Side-chain replacements in a nanobody designed against a Fibrobacterota tRNA-specific adenosine deaminase

Target deaminase, possibly one domain of the full protein: MKDEEMNKAKQPKAATSNLKASETSDLTAHTLEDERFMRMALREAEKAFDEKEIPIGCVIVKDGVVIGKGHNQIEMLKDATAHAEILSIGTAASSLENWRLDGCTLYVTLEPCPMCAGAILNSRISRVVYGSPDTRFGGCGTTIDVISNNALKREVEVVGGLLADECLGLLKAFFQKMRLEKGDSGNKGIS

Starting nanobody: ELQLVESGGGLVQAGGSLTVSCAASGFTFSTVAMHWSRQAPGKERELVATILWSGRTIYADTVKGRFTISRDNAKNTLYLQMNSLKPEDTAMYYCARDRSNLYGEFYWGQGTQVTVSG

This is the structural model for those sequences.
């Protein structure tokens, strides 16, 4: 049973969807709502881009209402843990006046790393939707899976690959821009 | 089957202008970031310009102000308008799109040669 669930998590539906020359209207009402909120997360990522931060954005939603949002601020705050998810969780908890985020969905433009996946568990978030998978440090199934068989026995739904092309493009463009501005054409982060 | 086919290269005098284009097929063009790269003889391939789905553009310093990247999503076509061309711009110009891997390489076209004389 758990092996089957881990196998399903390691074969994300979204990667197959990105390869289609799609012209169909396969999207459902659930998918359209998720797409709306992921575009809001993408707008947060664009703010990070303009601030010369790695362009990762996040929104947290409860009952159809955005209750927290944030973007990467590592350079601004001089804090290696100032990820979009961490800042958004803090804001959402403040909005609810409660550290428990039961019934919330977190939308983020890049797959959460192991640290942020752990924060998602601690905060009791019920559902995670991410854009681009992270083949270097993804903690929600791509390099390690912090969520599916967690010690806290929490059930967290994970959906990956939503608007992955857009999310990926923004991230890669940022690293290209930083290399071009610094004159470093051989940077190992993108090439 | 993914295809990127460049065209429009040729011989041009220094100070002149040229537009190269790239016909794309086999994927959803409007959602992906597209790029132009170039490789001069004996040099490494370098990224020249990038355009995102949103229209945001990024240019290498060596071409900024002279080159304009654009896209026509209705025609699945990427363009590079090159003005004030210099002999140093002589290179094979390649259309590229991102792979689905954040750290992966690009999908490349076959290239079109631009030669700037004088």
């Amino acid at each position: 049973m758990k092996d089957e669930e881990m196998n399903k998590a390691k074969q994300p539906k979204a990667a197959t969807s990105n390869l289609k020359a799609s012209e169909t209207s396969d999207l459902t009402a659930h998918t359209l709502e998720d797409e709306r909120f992921m575009r809001m997360a993408l707008r947060e990522a664009e703010k990070a881009f303009d601030e010369k931060e790695i362009p990762i954005g996040c929104v947290i939603v409860k009952d159809g209402v955005v209750i927290g949002k944030g973007h990467n601020q590592i350079e601004m705050l001089k804090d290696a843990t100032a990820h979009a998810e961490i800042l958004s969780i803090g804001t959402a908890a403040s909005s609810l006046e409660n550290w428990r985020l039961d019934g919330c969905t977190l939308y983020v433009t890049l797959e959460p790393c192991p640290m942020c996946a752990g924060a998602i568990l601690n905060s009791r978030i019920s559902r995670v939707v991410y854009g681009s998978p992270d083949t270097r440090f993804g903690g929600c199934g791509t390099t390690i899976d912090v969520i599916s068989n967690n010690a806290l026995k929490r059930e967290v739904e994970v959906v990956g690959g939503l608007l992955a092309d857009e999310c990926l493009g923004l991230l890669k463009a940022f690293f290209q821009k930083m290399r071009l501005e610094k004159g470093d054409s051989g940077n190992k982060g993108i090439s | 089957e993914l295809q990127l086919v460049e065209s429009g290269g040729g011989l041009v005098q220094a100070g002149g202008s040229l537009t190269v284009s790239c016909a794309a097929s086999g994927f959803t063009f409007s959602t992906v970031a597209m790029h132009w790269s170039r490789q001069a003889p004996g040099k490494e391939r370098e990224l020249v310009a990038t355009i995102l789905w949103s229209g945001r553009t990024i240019y290498a310093d060596t071409v900024k102000g002279r080159f304009t990247i654009s896209r026509d999503n209705a025609k699945n076509t990427l363009y590079l308008q090159m003005n004030s061309l210099k002999p140093e711009d002589t290179a094979m110009y390649y259309c590229a799109r991102d792979r689905s891997n954040l750290y992966g390489e690009f999908y490349w076209g076959q290239g079109t040669q631009v030669t700037v004389s004088g």

The site comprised two helical stretches of the target, L42 to D50 and D165 to L180, and the loop around D134 to R136. The nanobody's CDR1 lay against target D165 and E166, CDR2 spanned both helical stretches, and CDR3 reached K172 and the loop. Residues are numbered sequentially along each chain, without an antibody numbering scheme. Every structure and binding outcome described here was computed, and none was measured.

The first variant carried V32→Y in CDR1, where valine rested against target D165. The modelled interaction became much weaker. No reliable binding pose emerged, perhaps because the space beside D165 could not hold an aromatic ring.

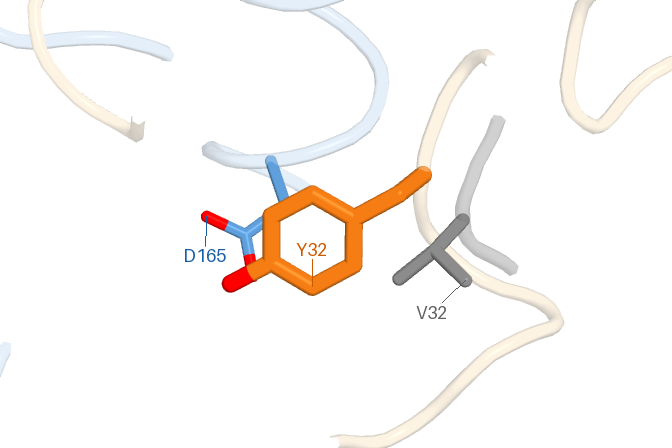
V32→Y beside target D165, with the old side chain in gray, the new one in orange and target residues in blue. In every panel, a dashed line is a polar contact in that particular model; the discussion ignores those that don't recur across predictions.

The next variant combined L52→M, S100→L and Y103→D. L52 had packed against target L170 and A173, S100 had grazed L168, and Y103 had hydrogen-bonded to D134 and R136. This was a far poorer predicted binder than the start, with no dependable pose. Aspartate near target D134 may have been repelled, although no replacement was tested separately.

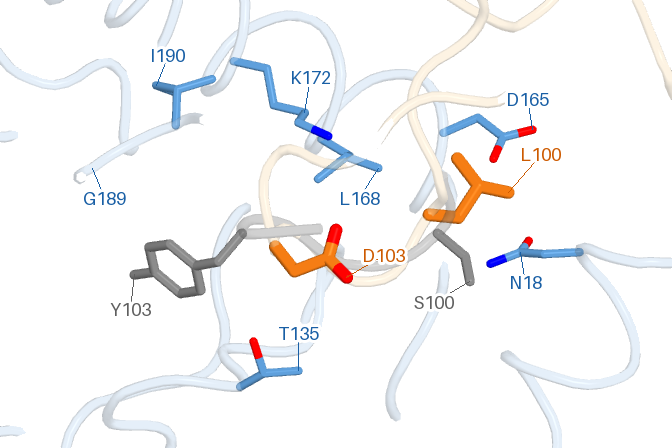
Y103→D and S100→L overlaid on the earlier pose, near target T135, L168 and K172.

S54→N changed a CDR2 serine that only brushed target E46. The replacement was predicted to stabilize the complex greatly and was carried forward in the best design so far. Asparagine hydrogen-bonded to E46, probably because its slightly longer side chain reached the carboxylate while adding little bulk. CDR3 also adjusted: L102 gained contacts with target D134 and T135, and R99 gained a backbone hydrogen bond to K172 as G104 lost one.

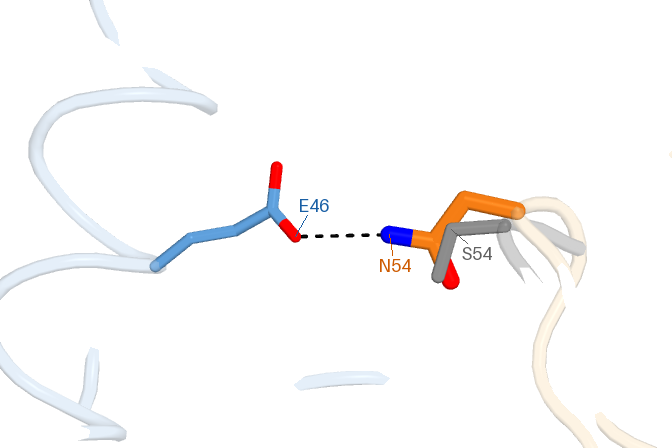
S54→N beside target E46.

V32→N, L52→F and L102→Y were then made together. V32 had touched target D165, L52 had touched L170 and A173, and L102 had sat between the target loop and L168 and L171. The set was expected to hurt binding severely. The nanobody could not be placed with confidence, possibly because the two rings overfilled spaces suited to leucine.

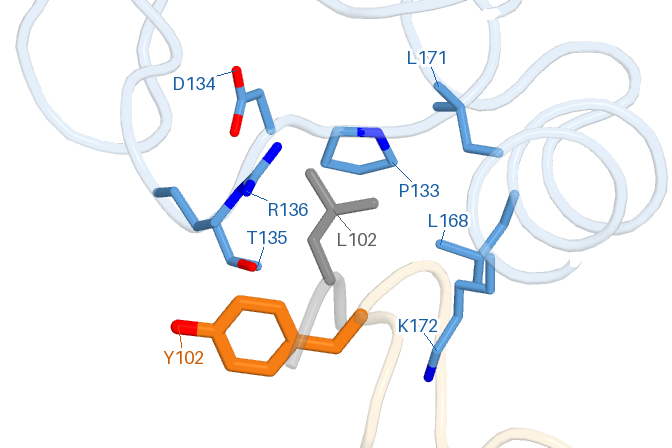
L102→Y overlaid on the earlier pose, among target D134, R136, L168 and L171.

W53→Y replaced the CDR2 tryptophan lying against target L42 and E166. The modelled interaction weakened. Tyrosine kept both contacts and hydrogen-bonded to E46, but the pose shifted. Binder R56 lost its salt bridge to E46 and R99 its backbone bond to K172, while D98 and G104 gained interactions with K172. These exchanges did not clearly explain the net loss.

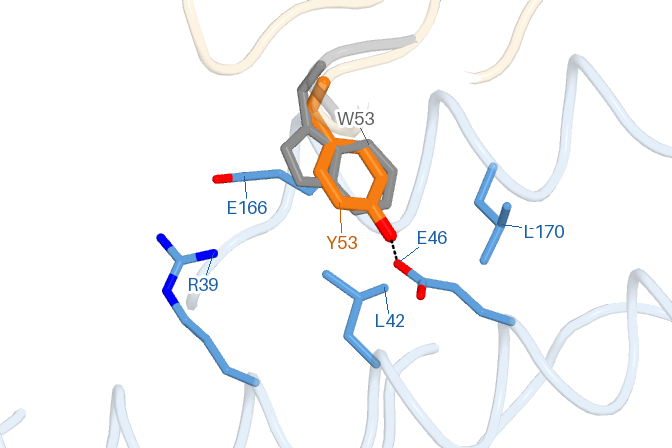
W53→Y among target L42, E46 and E166.

Another variant joined I58→D, L102→T and Y103→N. I58 had packed against target A173 and K177, L102 against the loop, L168 and L171, and Y103 against R136. Together they were predicted to destabilize the complex greatly, and no trustworthy pose remained. All three traded nonpolar surface for small polar groups, a plausible shared cause.

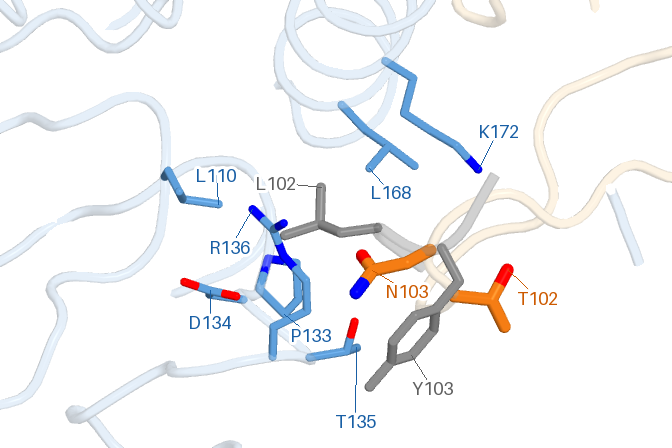
L102→T and Y103→N overlaid on the earlier pose, near target D134, R136 and L168.

D98→G removed a CDR3 side chain that lay against target K172. This single replacement gave a much poorer predicted binder without a well-defined pose. Aspartate probably complemented the lysine's positive charge, and glycine may also have made CDR3 too flexible.

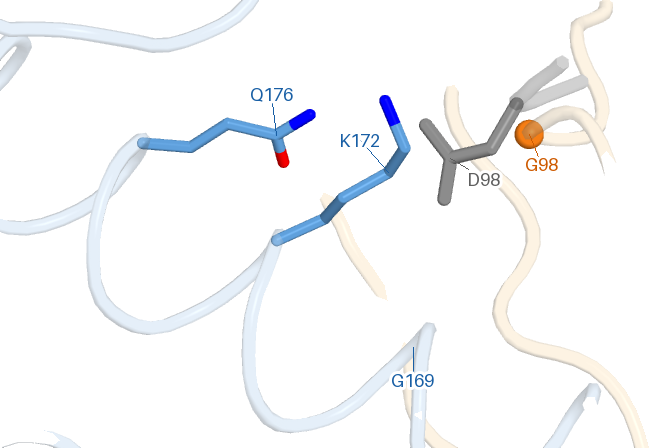
D98→G near target G169, K172 and Q176.

G104→I added a side chain where CDR3 had only marginal contact with target K172 and I190. Predicted binding was essentially unchanged, and the replacement was not kept. Isoleucine packed against I190 while binder E105 lost a backbone bond to K172, so gain and loss may have cancelled.

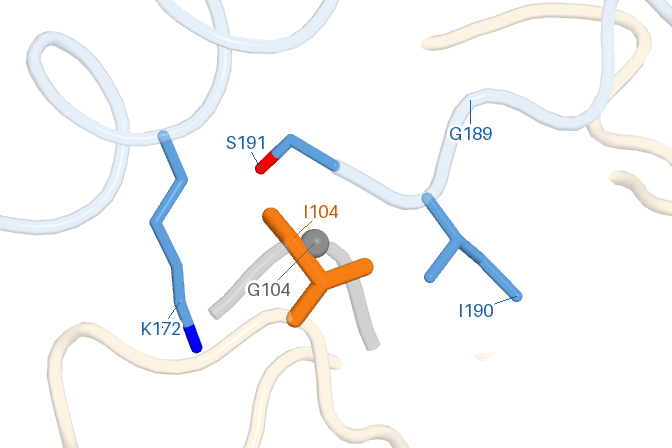
G104→I near target K172 and I190.

V32→Y, R56→F and D98→Y came next. V32 had contacted target D165 and D98 had contacted K172, while R56 had lain on F49 and formed salt bridges with E46 and D50. The modelled interaction was far weaker, with no reliable pose. V32→Y had been very damaging alone, so the cost of removing the two charges could not be judged.

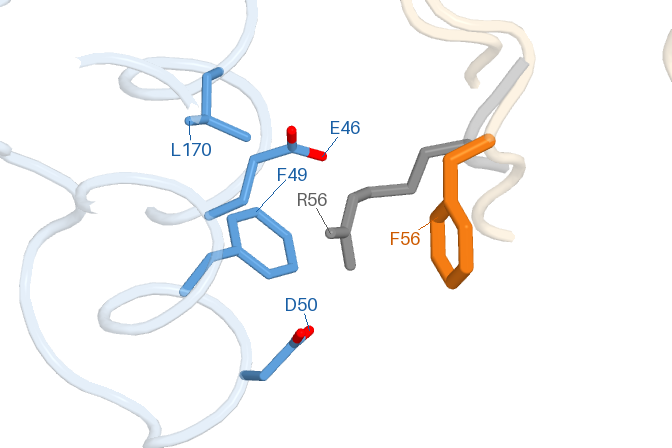
R56→F overlaid on the earlier pose, beside target E46, F49 and D50.

In the variant with T31→I, Y59→L and D98→W, the original threonine had hydrogen-bonded to target D165, the tyrosine had skimmed L180, and the aspartate had met K172. The combination was expected to hurt badly. Its pose was uncertain, but isoleucine could not supply threonine's hydroxyl, nor tryptophan a negative charge, and either may have mattered.

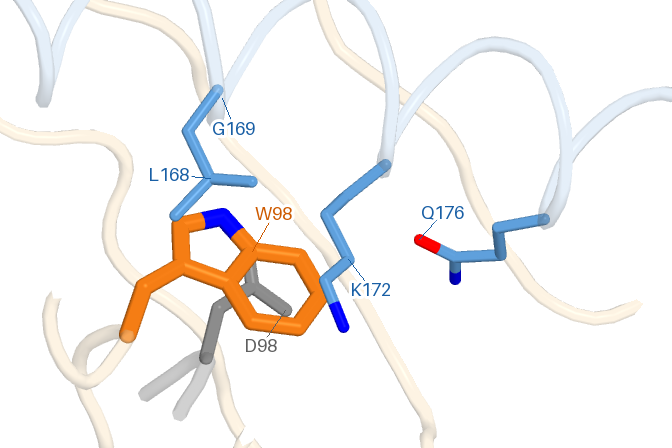
D98→W near target L168, K172 and Q176.

T31→V, R56→N and D98→T altered the residues facing target D165, the E46 and D50 pair, and K172, respectively. The result was a far poorer predicted binder that found no convincing placement. None of the new residues added much bulk, which suggested that lost polar and charge pairing, rather than crowding, was responsible.

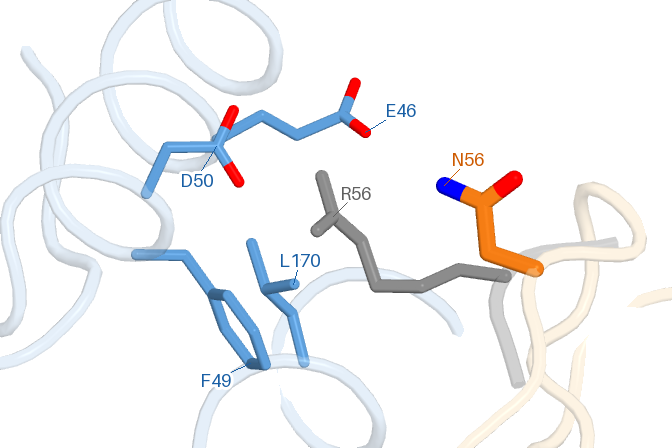
R56→N overlaid on the earlier pose, beside target E46, F49 and D50.

R56→H, D98→Y and Y103→D changed the arginine bridging target E46 and D50, the aspartate against K172, and the tyrosine against R136. They were predicted to destabilize the complex severely, leaving new contacts undefined. Histidine, shorter than arginine and mostly uncharged, was unlikely to preserve the salt bridges, though its share of the loss was unknown.

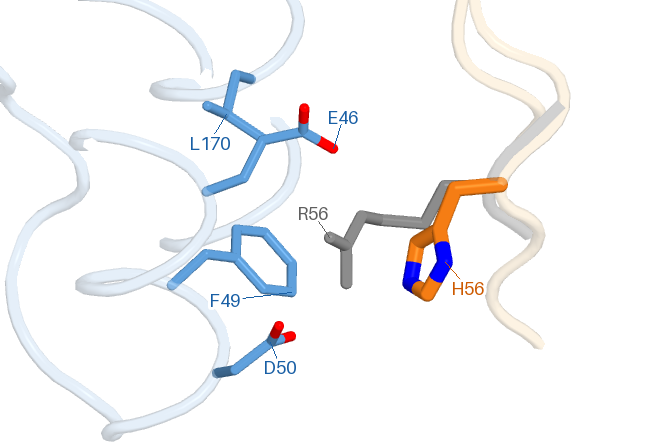
R56→H overlaid on the earlier pose, beside target E46, F49 and D50.

E105→T replaced a CDR3 glutamate that made a backbone hydrogen bond to target K172. The modelled interaction stayed about as strong, and glutamate was retained. The bond survived, consistent with a minor role for this side chain. In a shifted pose, binder N101 and Y103 gained hydrogen bonds to the target loop while L102 lost contacts there.

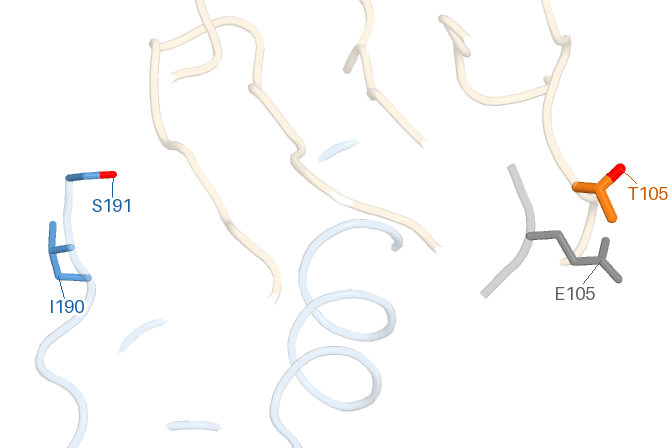
E105→T near target I190 and S191.

D98→Y, R99→S and N101→H all fell in CDR3. Each original residue had contacted target K172, and N101 had also touched T135. Predicted binding became much weaker, with no credible pose. Losing D98 could have been enough, given the glycine result, but the effects were not separated.

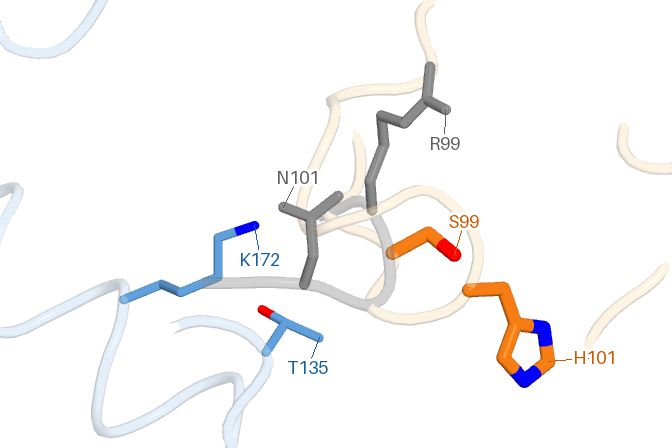
N101→H and R99→S overlaid on the earlier pose, near target T135 and K172.

W53→Y, R99→N and N101→D spanned CDR2 and CDR3. W53 had packed against target L42 and E166, R99 and N101 had made backbone bonds to K172, and N101 had touched T135. The variant was a better predicted binder and became the best design so far, carrying all three forward with S54→N. The pose shifted, D101 kept its contacts and added a hydrogen bond to target T135, and binder Y103 bonded to D134, while N99 scarcely reached the target. Y53 again bonded to E46 as R56 lost that salt bridge. Because W53→Y alone had hurt, the gain probably depended on one or both CDR3 replacements, perhaps through a firmer hold on the target loop.

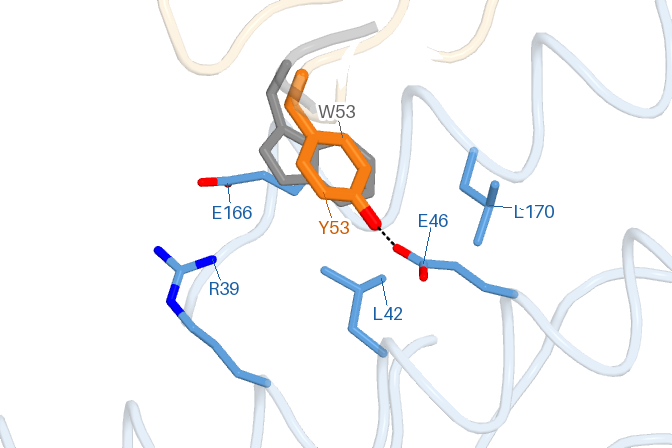
W53→Y among target L42, E46, E166 and L170.

Y59→M, Y103→R and E105→A were introduced into this design. Y103 had hydrogen-bonded to target D134 and packed along D134 to R136, whereas Y59 had only grazed L180 and E105 had no persistent contact. The set was expected to hurt greatly. The pose moved, and arginine contacted only T135, while neither M59 nor A105 engaged the target steadily. Loss of the Y103 ring was the likeliest cause, though it was not isolated.

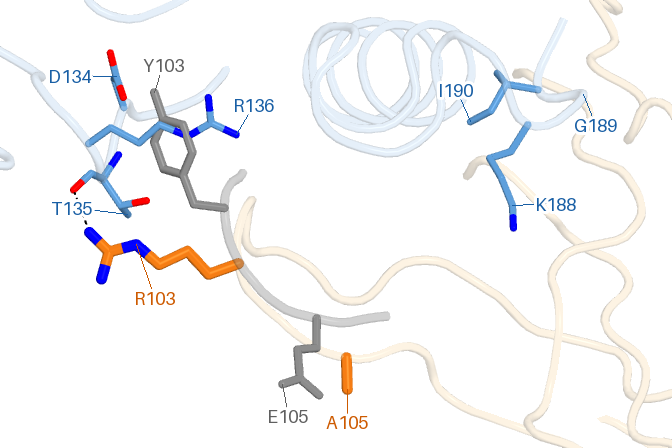
Y103→R and E105→A near target D134, T135, R136 and I190.

N54→Y replaced the asparagine that hydrogen-bonded to target E46. The modelled interaction became far weaker. Tyrosine still bonded to E46 and also packed against it, so the contacts did not explain the loss. A shift in pose suggested that the larger side chain disturbed the overall fit.

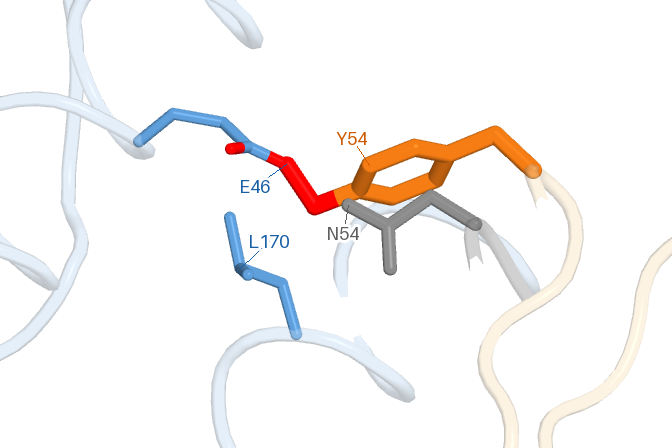
N54→Y near target E46 and L170.

R56→M changed the arginine that lay on target F49 and paired with D50. It was predicted to destabilize the complex. Methionine preserved the F49 contact in a shifted pose but could not form the salt bridge, implying that charge contributed beyond packing.

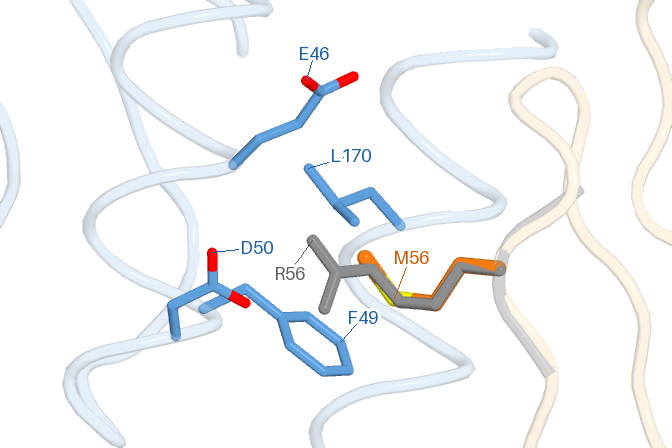
R56→M beside target E46, F49 and D50.

The best design overall carried W53→Y, S54→N, R99→N and N101→D. It was a far better predicted binder than the start, with a confidently modelled interface.

Final nanobody: ELQLVESGGGLVQAGGSLTVSCAASGFTFSTVAMHWSRQAPGKERELVATILYNGRTIYADTVKGRFTISRDNAKNTLYLQMNSLKPEDTAMYYCARDNSDLYGEFYWGQGTQVTVSG

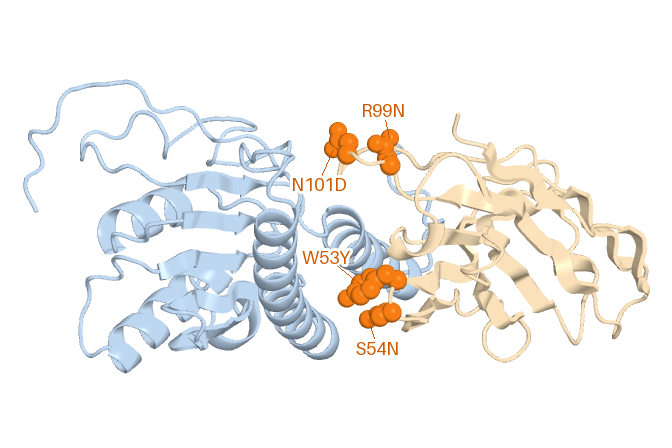
The final complex, with the target in pale blue, the nanobody in pale orange and side chains differing from the start as orange spheres.

For this target, the predictions favored a nonpolar center bordered by matched polar groups. Aliphatic binder residues L52, I58 and L102 covered the helical surface around target L168, L170, L171 and A173, while compact T31 and V32 met D165. In CDR2, the preferred residues were asparagine at 54 for target E46, an aromatic ring at 53 for L42 and E166, and arginine at 56 for both F49 and D50. In CDR3, they were aspartate at 98 beside target K172 and tyrosine at 103 along the loop, with D101 bonding to T135, although D101, N99 and Y53 were favored only as a set. Single replacements argued against tyrosine at 32 or 54, glycine at 98 and uncharged methionine at 56, and those at 104 and 105 offered no predicted gain. Rings at 52 and 102 and small polar residues at 58, 102 and 103 were also disfavored, but only on the evidence of combined replacements.